Review of a minibinder against a four-helix bundle protein

The starting design was a 72-residue minibinder that laid two helices against its target, a four-helix bundle protein, shown here as what may be a single domain.

Target: MNKPITKFSNKRKYDLEERTARFAENVIGLVKQIPVNPVNKRIIEQLVGSAGSLGANYCEANEAESKKDFIHKIGICKKETKEAKHWLRLLKVSDHEYELGVEPLSEEAQELLLIFSSINQSAKRKSIENYYLKNSLKIES

Starting design: DDEEEDEEFLADVLEDPRQGMKERKRRRVAIMRAQGASDEEILEFIERLQRKLDELLELLDVNLRAFFERRQ

Modelled complex:
Amino acid sequence: MNKPITKFSNKRKYDLEERTARFAENVIGLVKQIPVNPVNKRIIEQLVGSAGSLGANYCEANEAESKKDFIHKIGICKKETKEAKHWLRLLKVSDHEYELGVEPLSEEAQELLLIFSSINQSAKRKSIENYYLKNSLKIES
Amino acid sequence: DDEEEDEEFLADVLEDPRQGMKERKRRRVAIMRAQGASDEEILEFIERLQRKLDELLELLDVNLRAFFERRQ
């Protein structure tokens, strides 16, 4: 029997909910290794918060009742991802000896940002087109 | 009707990374050439970038289709 390996083995690879959860887990795993000090305390707190929030908001988006609600939750995911990127950038500076651990997370945050931006930008373009169509019909009527 | 709208939206979402990839590739390859990168190094970069794009497009496709199917 042909085993549906691509279905089972790819479930986590192409599961965005799992991917955002894994990102937060990897952030937690990294920052637990870093001794907290007055310089990095807020950076670490904010990074963990934004990484956790982006996954939580994606879970909420998956439960959305409408496309409009889904798009709004994706917008929140996008903002939290941008914030996580910012804190990761600062963490490279505050804790430079952990840079090799930070860099893969920065790259993952950039990829997640591209994902959420693609969804959000497409929704914005459609909304703008509908607005101009409405205004055109309004002017003619 | 909703299925056509969903397919149109998905197609638009997938097009954004393709367009962004073209510009990123152009800019990075230009920088790599200016820094003296070999043709082989540039090809490896292009292939790596293409693999990342393909994975991202599949991720988007899988997850957006799952969302649309749950709503039906």
């Amino acid at each position: 029997m042909n085993k549906p390996i691509t279905k089972f083995s790819n479930k986590r690879k192409y599961d965005l909910e799992e991917r955002t959860a894994r990102f937060a887990e990897n952030v937690i795993g990294l920052v637990k290794q870093i001794p907290v000090n007055p310089v990095n305390k807020r950076i670490i707190e904010q990074l963990v918060g934004s990484a956790g929030s982006l996954g939580a908001n994606y879970c909420e988006a998956n439960e959305a009742e409408s496309k409009k609600d889904f798009i709004h939750k994706i917008g929140i995911c996008k903002k939290e991802t941008k914030e996580a990127k910012h804190w990761l950038r600062l963490l490279k500076v505050s804790d430079h000896e952990y840079e090799l651990g930070v860099e893969p997370l920065s790259e993952e945050a950039q990829e997640l940002l591209l994902i959420f931006s693609s969804i959000n930008q497409s929704a914005k373009r459609k909304s703008i087109e509908n607005y101009y169509l409405k205004n055109s019909l309004k002017i003619e009527s | 009707d909703d299925e056509e709208e969903d397919e149109e939206f998905l197609a638009d979402v997938l097009e954004d990374p393709r367009q962004g990839m073209k510009e990123r590739k152009r800019r990075r390859v230009a920088i790599m050439r200016a820094q003296g990168a070999s043709d082989e190094e540039i090809l490896e970069f292009i292939e790596r970038l293409q693999r990342k794009l393909d994975e991202l497009l599949e991720l988007l496709d899988v997850n957006l289709r799952a969302f649309f199917e749950r709503r039906q």

Binder helix 1 ran along the target helix bearing S118, I119, S122 and A123, touching it through F9, V13, D16 and P17. Binder helix 2 set L56, L59 and L60 against target I115, followed the target loop around Y14, and reached target F70 and N62 near its far end. With nothing measured in the lab, all structures were computed and each effect was judged by how a prediction rated the interface. Each variant was built on, and compared with, the best design up to that point, called the parent sequence.

Variant 1. One would expect the E58A variant to bind the target far more weakly than the parent sequence. E58, in binder helix 2, had rested against the target's loop residue Y14, and with alanine the complex could not be modelled reliably. A lone methyl group may have been too small to cover the tyrosine ring.

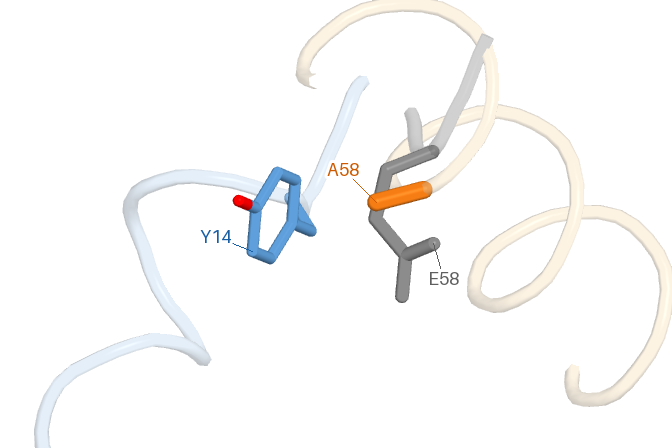
E58A placed on the parent's pose near target Y14, with the old side chain gray, the new one orange and target residues blue. Throughout, dashed lines are the polar contacts of just the one model drawn; only those that persist from model to model count as bonds in the text.

Variant 2. For E55V + L59T + V62E, the predicted affinity declined steeply. In binder helix 2, E55 had formed a salt bridge with target K13, L59 had lain against target Y14, L16 and I115, and V62 had touched target Y14. No dependable binding arrangement emerged afterward. The changes removed a charge pair and made two nonpolar positions polar, but their separate effects could not be told apart.

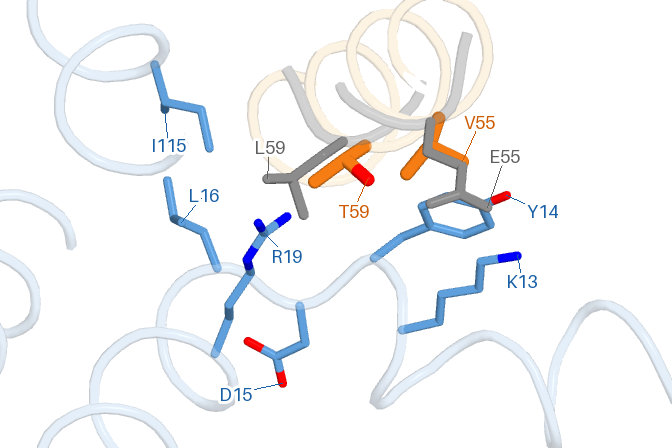
L59T and E55V placed on the parent's pose, with target K13, Y14, L16 and I115.

Variant 3. Carrying F9I, the binder was predicted to bind far worse than the parent sequence. F9, in helix 1, had covered target S122 and A123, and the variant had no convincing placement on the target. Small residues like these leave a shallow surface, which a flat ring probably filled better than a shorter, branched side chain could.

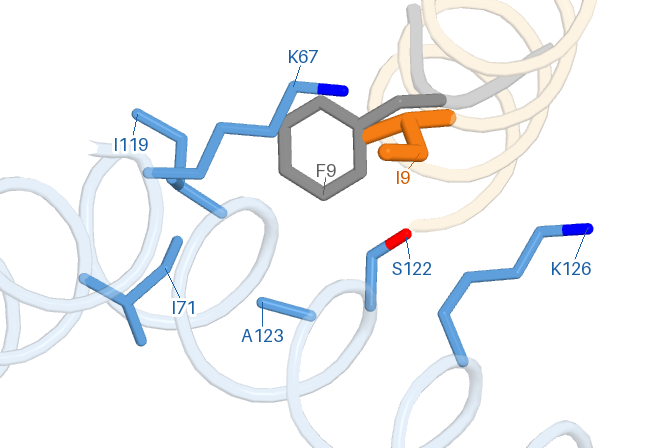
F9I beside target S122 and A123.

Variant 4. L60F appeared strongly unfavorable to binding in the model. L60, in binder helix 2, had nestled against target I115 and I119, while phenylalanine left the position of the binder uncertain. Both side chains are hydrophobic, so the likely difficulty was shape, with a rigid ring crowding a space that suited leucine.

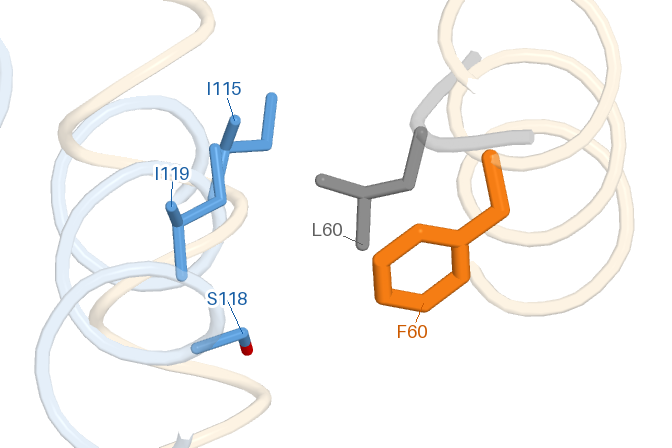
L60F placed on the parent's pose, with target I115, S118 and I119.

Variant 5. The prediction for L59A was severely impaired binding. Binder L59 had spanned the gap between target Y14 and L16 and the target helix bearing I115. Alanine gave no trustworthy complex, plausibly because it left that hydrophobic junction underfilled.

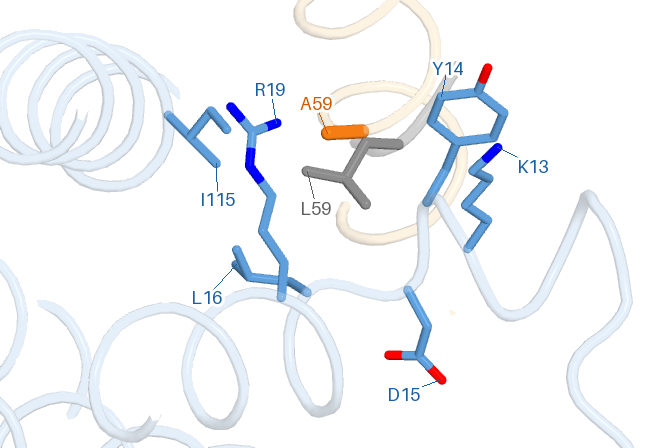
L59A among target Y14, L16 and I115.

Variant 6. The N63S variant would be expected to bind much more weakly than the parent sequence. N63, in binder helix 2, had hydrogen-bonded to the backbone of target Y14 and L16 and had also leaned on L16. With serine, the model did not settle on a binding mode. In this parent, the shorter side chain may have been unable to hold the loop as the amide had.

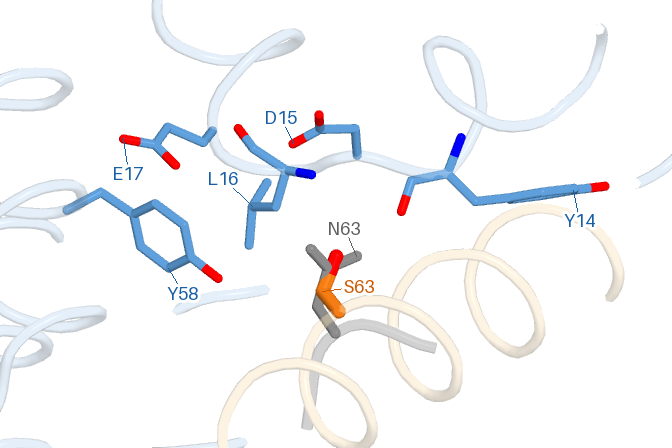
N63S placed on the parent's pose, with target Y14, D15 and L16.

Variant 7. With F67W, the predicted affinity improved. Near the end of binder helix 2, F67 had touched only target F70. Tryptophan kept that contact, spread over target N62, A64, S66 and K67, and hydrogen-bonded to the backbone of A64. Its broader ring and NH donor probably suited this partly polar site. Meanwhile, binder F9 traded target S122 and A123 for K67, and binder D12 exchanged its backbone hydrogen bond with target S122 for a salt bridge to K126. F67W was carried forward.

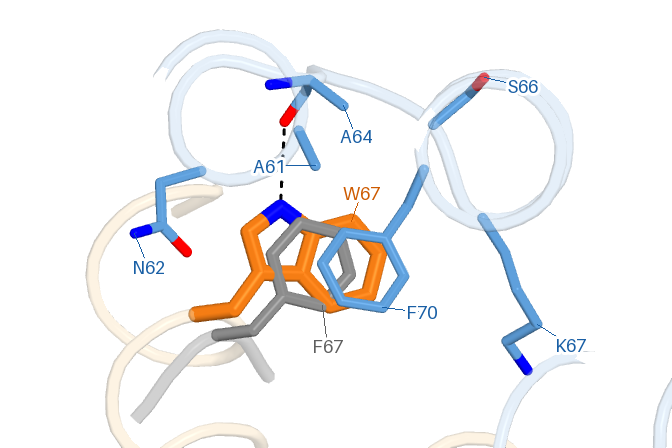
F67W with target N62, A64, S66, K67 and F70.

Variant 8. Carrying D16T, the binder was modelled to bind much like the parent sequence. In helix 1, threonine kept the aspartate's contact with target S118 but gave up its salt bridge with target R125. The pairing of binder D12 with target K126 also disappeared. These charge pairs seemed to contribute little, as is common when water can compete for them. The change was not kept.

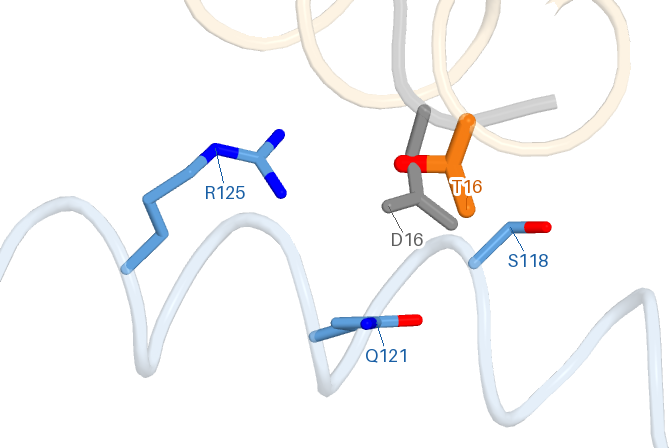
D16T with target S118, Q121 and R125.

Variant 9. R70Y, placed in the parent sequence, was computed to be highly unfavorable to binding. Binder R70, at the end of helix 2, had lain along target N62 and hydrogen-bonded to both its side chain and its backbone. The tyrosine variant could not be positioned with confidence. A stiff ring with one hydroxyl presumably could not replace arginine's flexible reach and multiple donors.

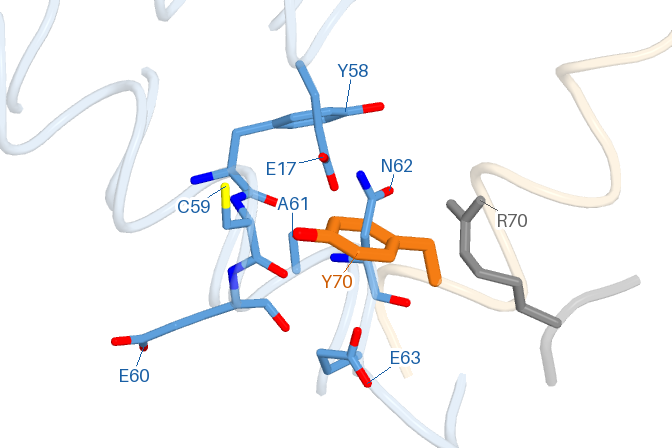
R70Y placed on the parent's pose, with target Y58, A61, N62 and E63.

Variant 10. Modelling of E55F pointed to greatly impaired binding. In this parent, E55 of binder helix 2 only grazed target Y14, whereas phenylalanine made contact with both target K13 and Y14. The added contact did not explain the decline, although losing a negative charge near K13 may have played a part.

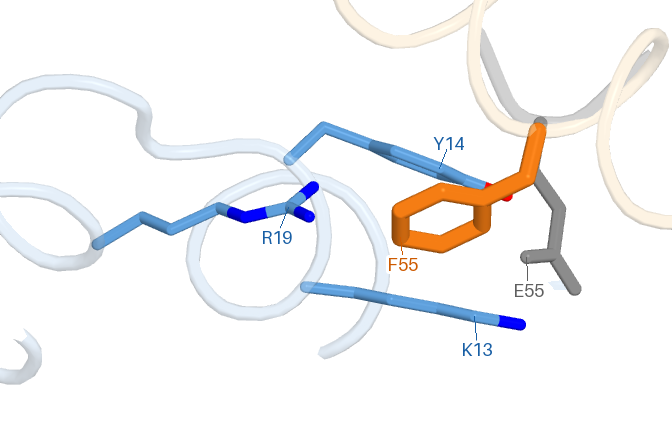
E55F with target K13, Y14 and R19.

Variant 11. One would expect the P17V variant to bind far more tightly than the parent sequence. P17, in binder helix 1, had only brushed target S118, while valine reached the hydrophobic L114 of the target. Binder F9 regained target S122 and A123, and binder V13 recovered a backbone hydrogen bond with S122. The binder lost contacts between its D12 and target K126, its L59 and target I115, and its W67 and target A64. Proline lacks a backbone NH and constrains a helix, so replacing it may have helped helix 1 seat better. P17V was carried forward.

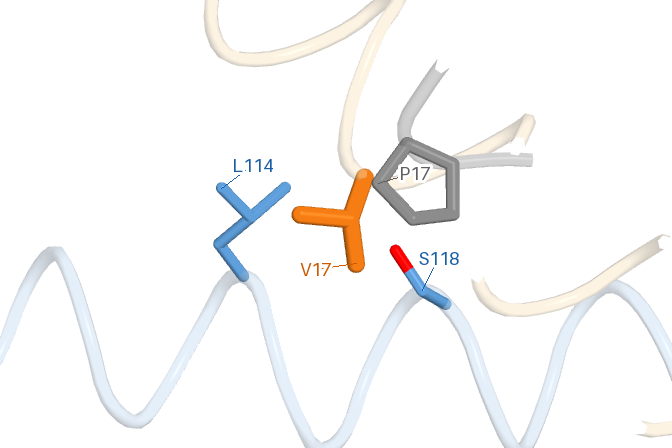
P17V with target L114 and S118.

Variant 12. For F9I, now in the updated parent, the predicted affinity again fell sharply. Binder F9 had lain against target I71, S122 and A123, but isoleucine only skimmed target K67 and S122. Binder W67 moved its backbone hydrogen bond from target A64 to A61, binder K52 lost a salt bridge to target E107, and binder L64 gained target I119. The same outcome in two parents suggested a real need for the ring's reach.

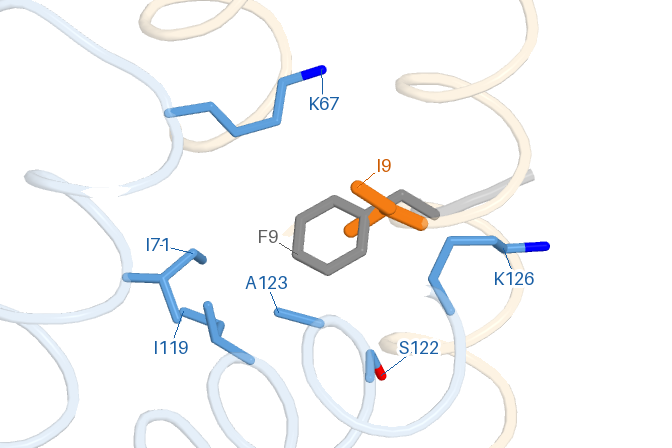
F9I with target K67, I71, S122 and A123.

Variant 13. Carrying E58L, the binder was predicted to bind about as well as the parent sequence. Leucine rested against target Y14 just as glutamate had, so negative charge appeared unnecessary at binder position 58. The change was not kept.

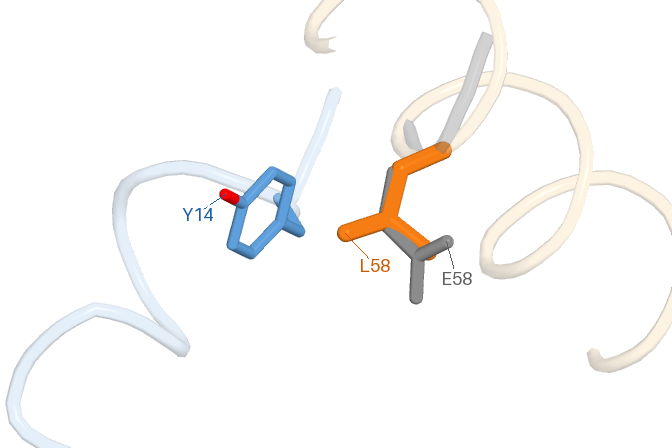
E58L beside target Y14.

Variant 14. F9L + E58K + L59S seemed very unfavorable to predicted binding. Binder L9 retained target S122 and A123 but lost I71, and binder K58 still touched target Y14. Binder S59 kept target Y14 and L16 but lost D15, while binder L64 gained target I119. Smaller side chains at 9 and 59 fitted the earlier declines, but the charge reversal at 58 came with them, so no single cause could be assigned.

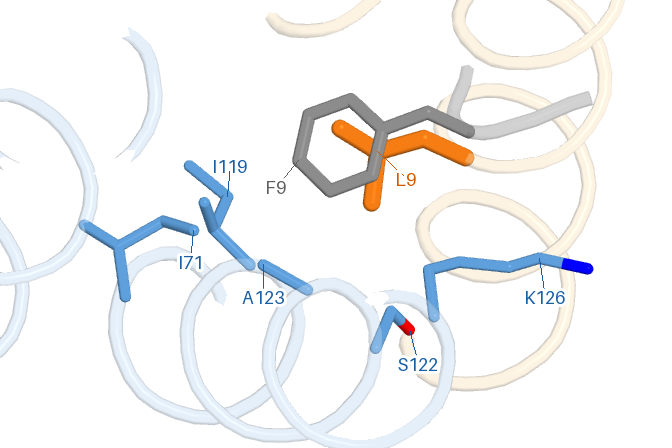
F9L with target I71, S122 and A123.

Variant 15. The model indicated essentially unaltered binding for E58D. The shorter aspartate still reached target Y14, and the salt bridge between binder K52 and target E107 was lost at no evident cost. Together with leucine, this suggested that binder position 58 accepted varied side chains larger than alanine, though alanine had been tried only in the starting design. The parent sequence stayed as it was.

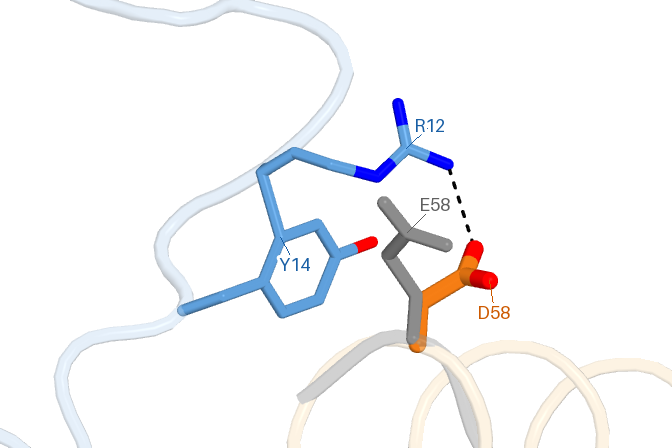
E58D with target R12 and Y14.

Variant 16. The L56M + V62I + N63S variant would be expected to bind more tightly than the parent sequence. All three changes lay in binder helix 2. L56 had touched only target I115, and the longer, flexible methionine also reached E111 and L114. Position 62 shifted from target Y14 to K13. S63 kept the hydrogen bond to the backbone of target L16, but lost the one to Y14 and the packing against L16. Binder R71 gained target E65, while binder E58 left target Y14 and binder K52 left target E107.

Methionine's wider coverage was a plausible benefit, but no variant isolated it. N63S alone had fared very poorly in the starting design, so its effect apparently depended on the surrounding sequence. All three changes were carried forward.

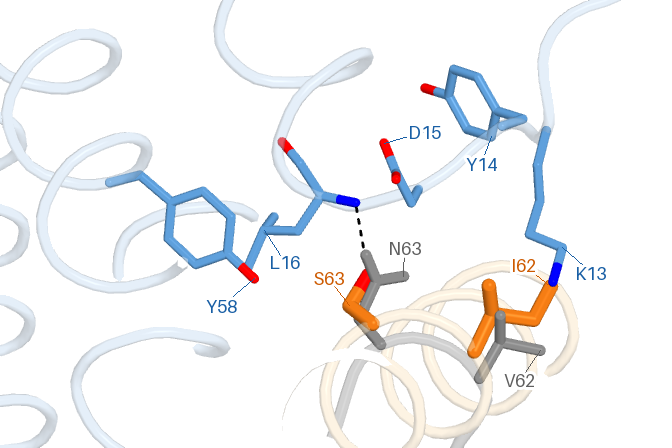
N63S and V62I with target K13, Y14 and L16.

Variant 17. For D16S, the predicted affinity held steady. Serine preserved the aspartate's contact and hydrogen bond with target S118, and replaced the salt bridge to target R125 with a hydrogen bond to Q121. Binder F9 lost target K67, and binder M56 lost target E111. As with threonine, a small neutral side chain seemed sufficient. The change was not kept.

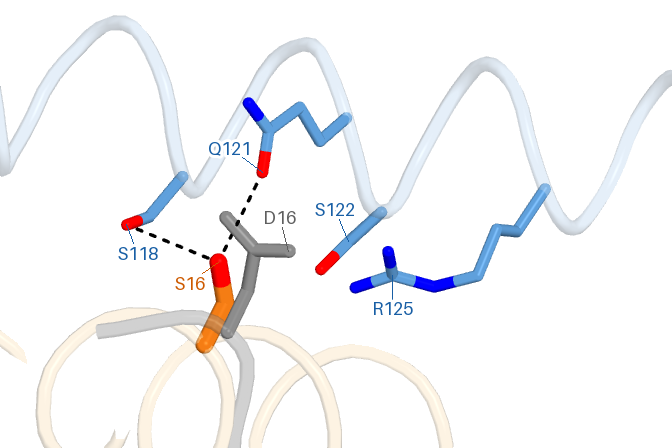
D16S with target S118, Q121 and R125.

Variant 18. Carrying L59T, the binder was computed to bind like the parent sequence. Binder L59 had touched target Y14, D15, L16 and R19. Threonine kept Y14 and L16 and added a hydrogen bond to the Y14 backbone, which may have offset its smaller size. Binder E58 and I62 also came against target Y14, while binder R24 and R71 lost target E111 and E65, respectively. This tolerance did not establish whether L59T had been harmless in variant 2, which had a different parent. The change was not kept.

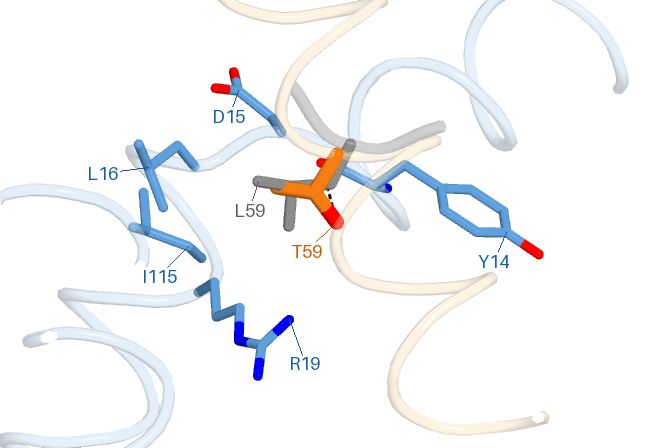
L59T with target Y14, D15, L16 and R19.

Variant 19. D16M appeared inconsequential for binding in the model. Methionine gave up the hydrogen bond to target S118 and the salt bridge to R125, and instead stretched across target S118, Q121, S122 and R125. Binder D12 lost its backbone hydrogen bond with target S122. Nonpolar contact may simply have balanced the lost polar interactions, and the change was not kept.

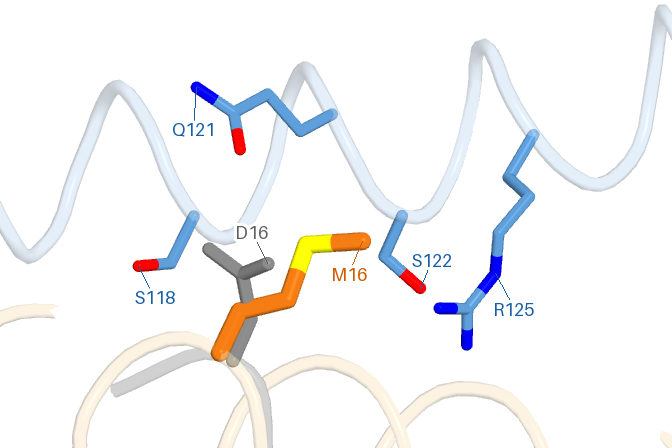
D16M with target S118, Q121, S122 and R125.

The best design overall was variant 16, which differed from the start by P17V + L56M + V62I + N63S + F67W. It was predicted to bind far better than the starting design, and its interface was modelled with confidence.

Final design: DDEEEDEEFLADVLEDVRQGMKERKRRRVAIMRAQGASDEEILEFIERLQRKLDEMLELLDISLRAWFERRQ

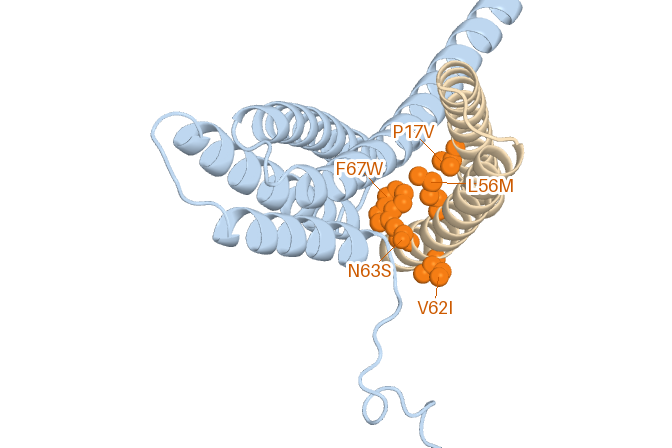
The whole final complex, with the target pale blue, the binder pale orange and side chains that differ from the start as orange spheres.

On binder helix 1, the predictions favored phenylalanine at 9, covering target S122 and A123, and valine over proline at 17. In the final model, binder M21 rather than V17 lay against target L114, so the benefit of valine may have come from the seating of the helix. Binder position 16 accepted acidic, small polar and long nonpolar side chains alike, and its salt bridge seemed dispensable.

On binder helix 2, the predictions favored aliphatic side chains over target L114, I115 and I119, with leucine at 60 and, as part of a combined change, methionine at 56. Along the target's Y14 to L16 loop, they favored leucine at 59, or threonine in the final background, and a backbone hydrogen-bonding partner at 63. Serine served there only in a later design that also carried M56 and I62. Glutamate, aspartate and leucine were comparable at 58. At the far end, the predictions favored tryptophan at 67, reaching target F70 and the A64 backbone, and arginine at 70, bonded to target N62.

The changes to avoid, on this computed evidence, were isoleucine at binder position 9, phenylalanine at 55 or 60, tyrosine at 70, and alanine at 58 or 59. Extra bulk and extra contacts were not enough in themselves, and the predictions favored side chains whose shape and hydrogen-bonding groups matched the target surface beneath them.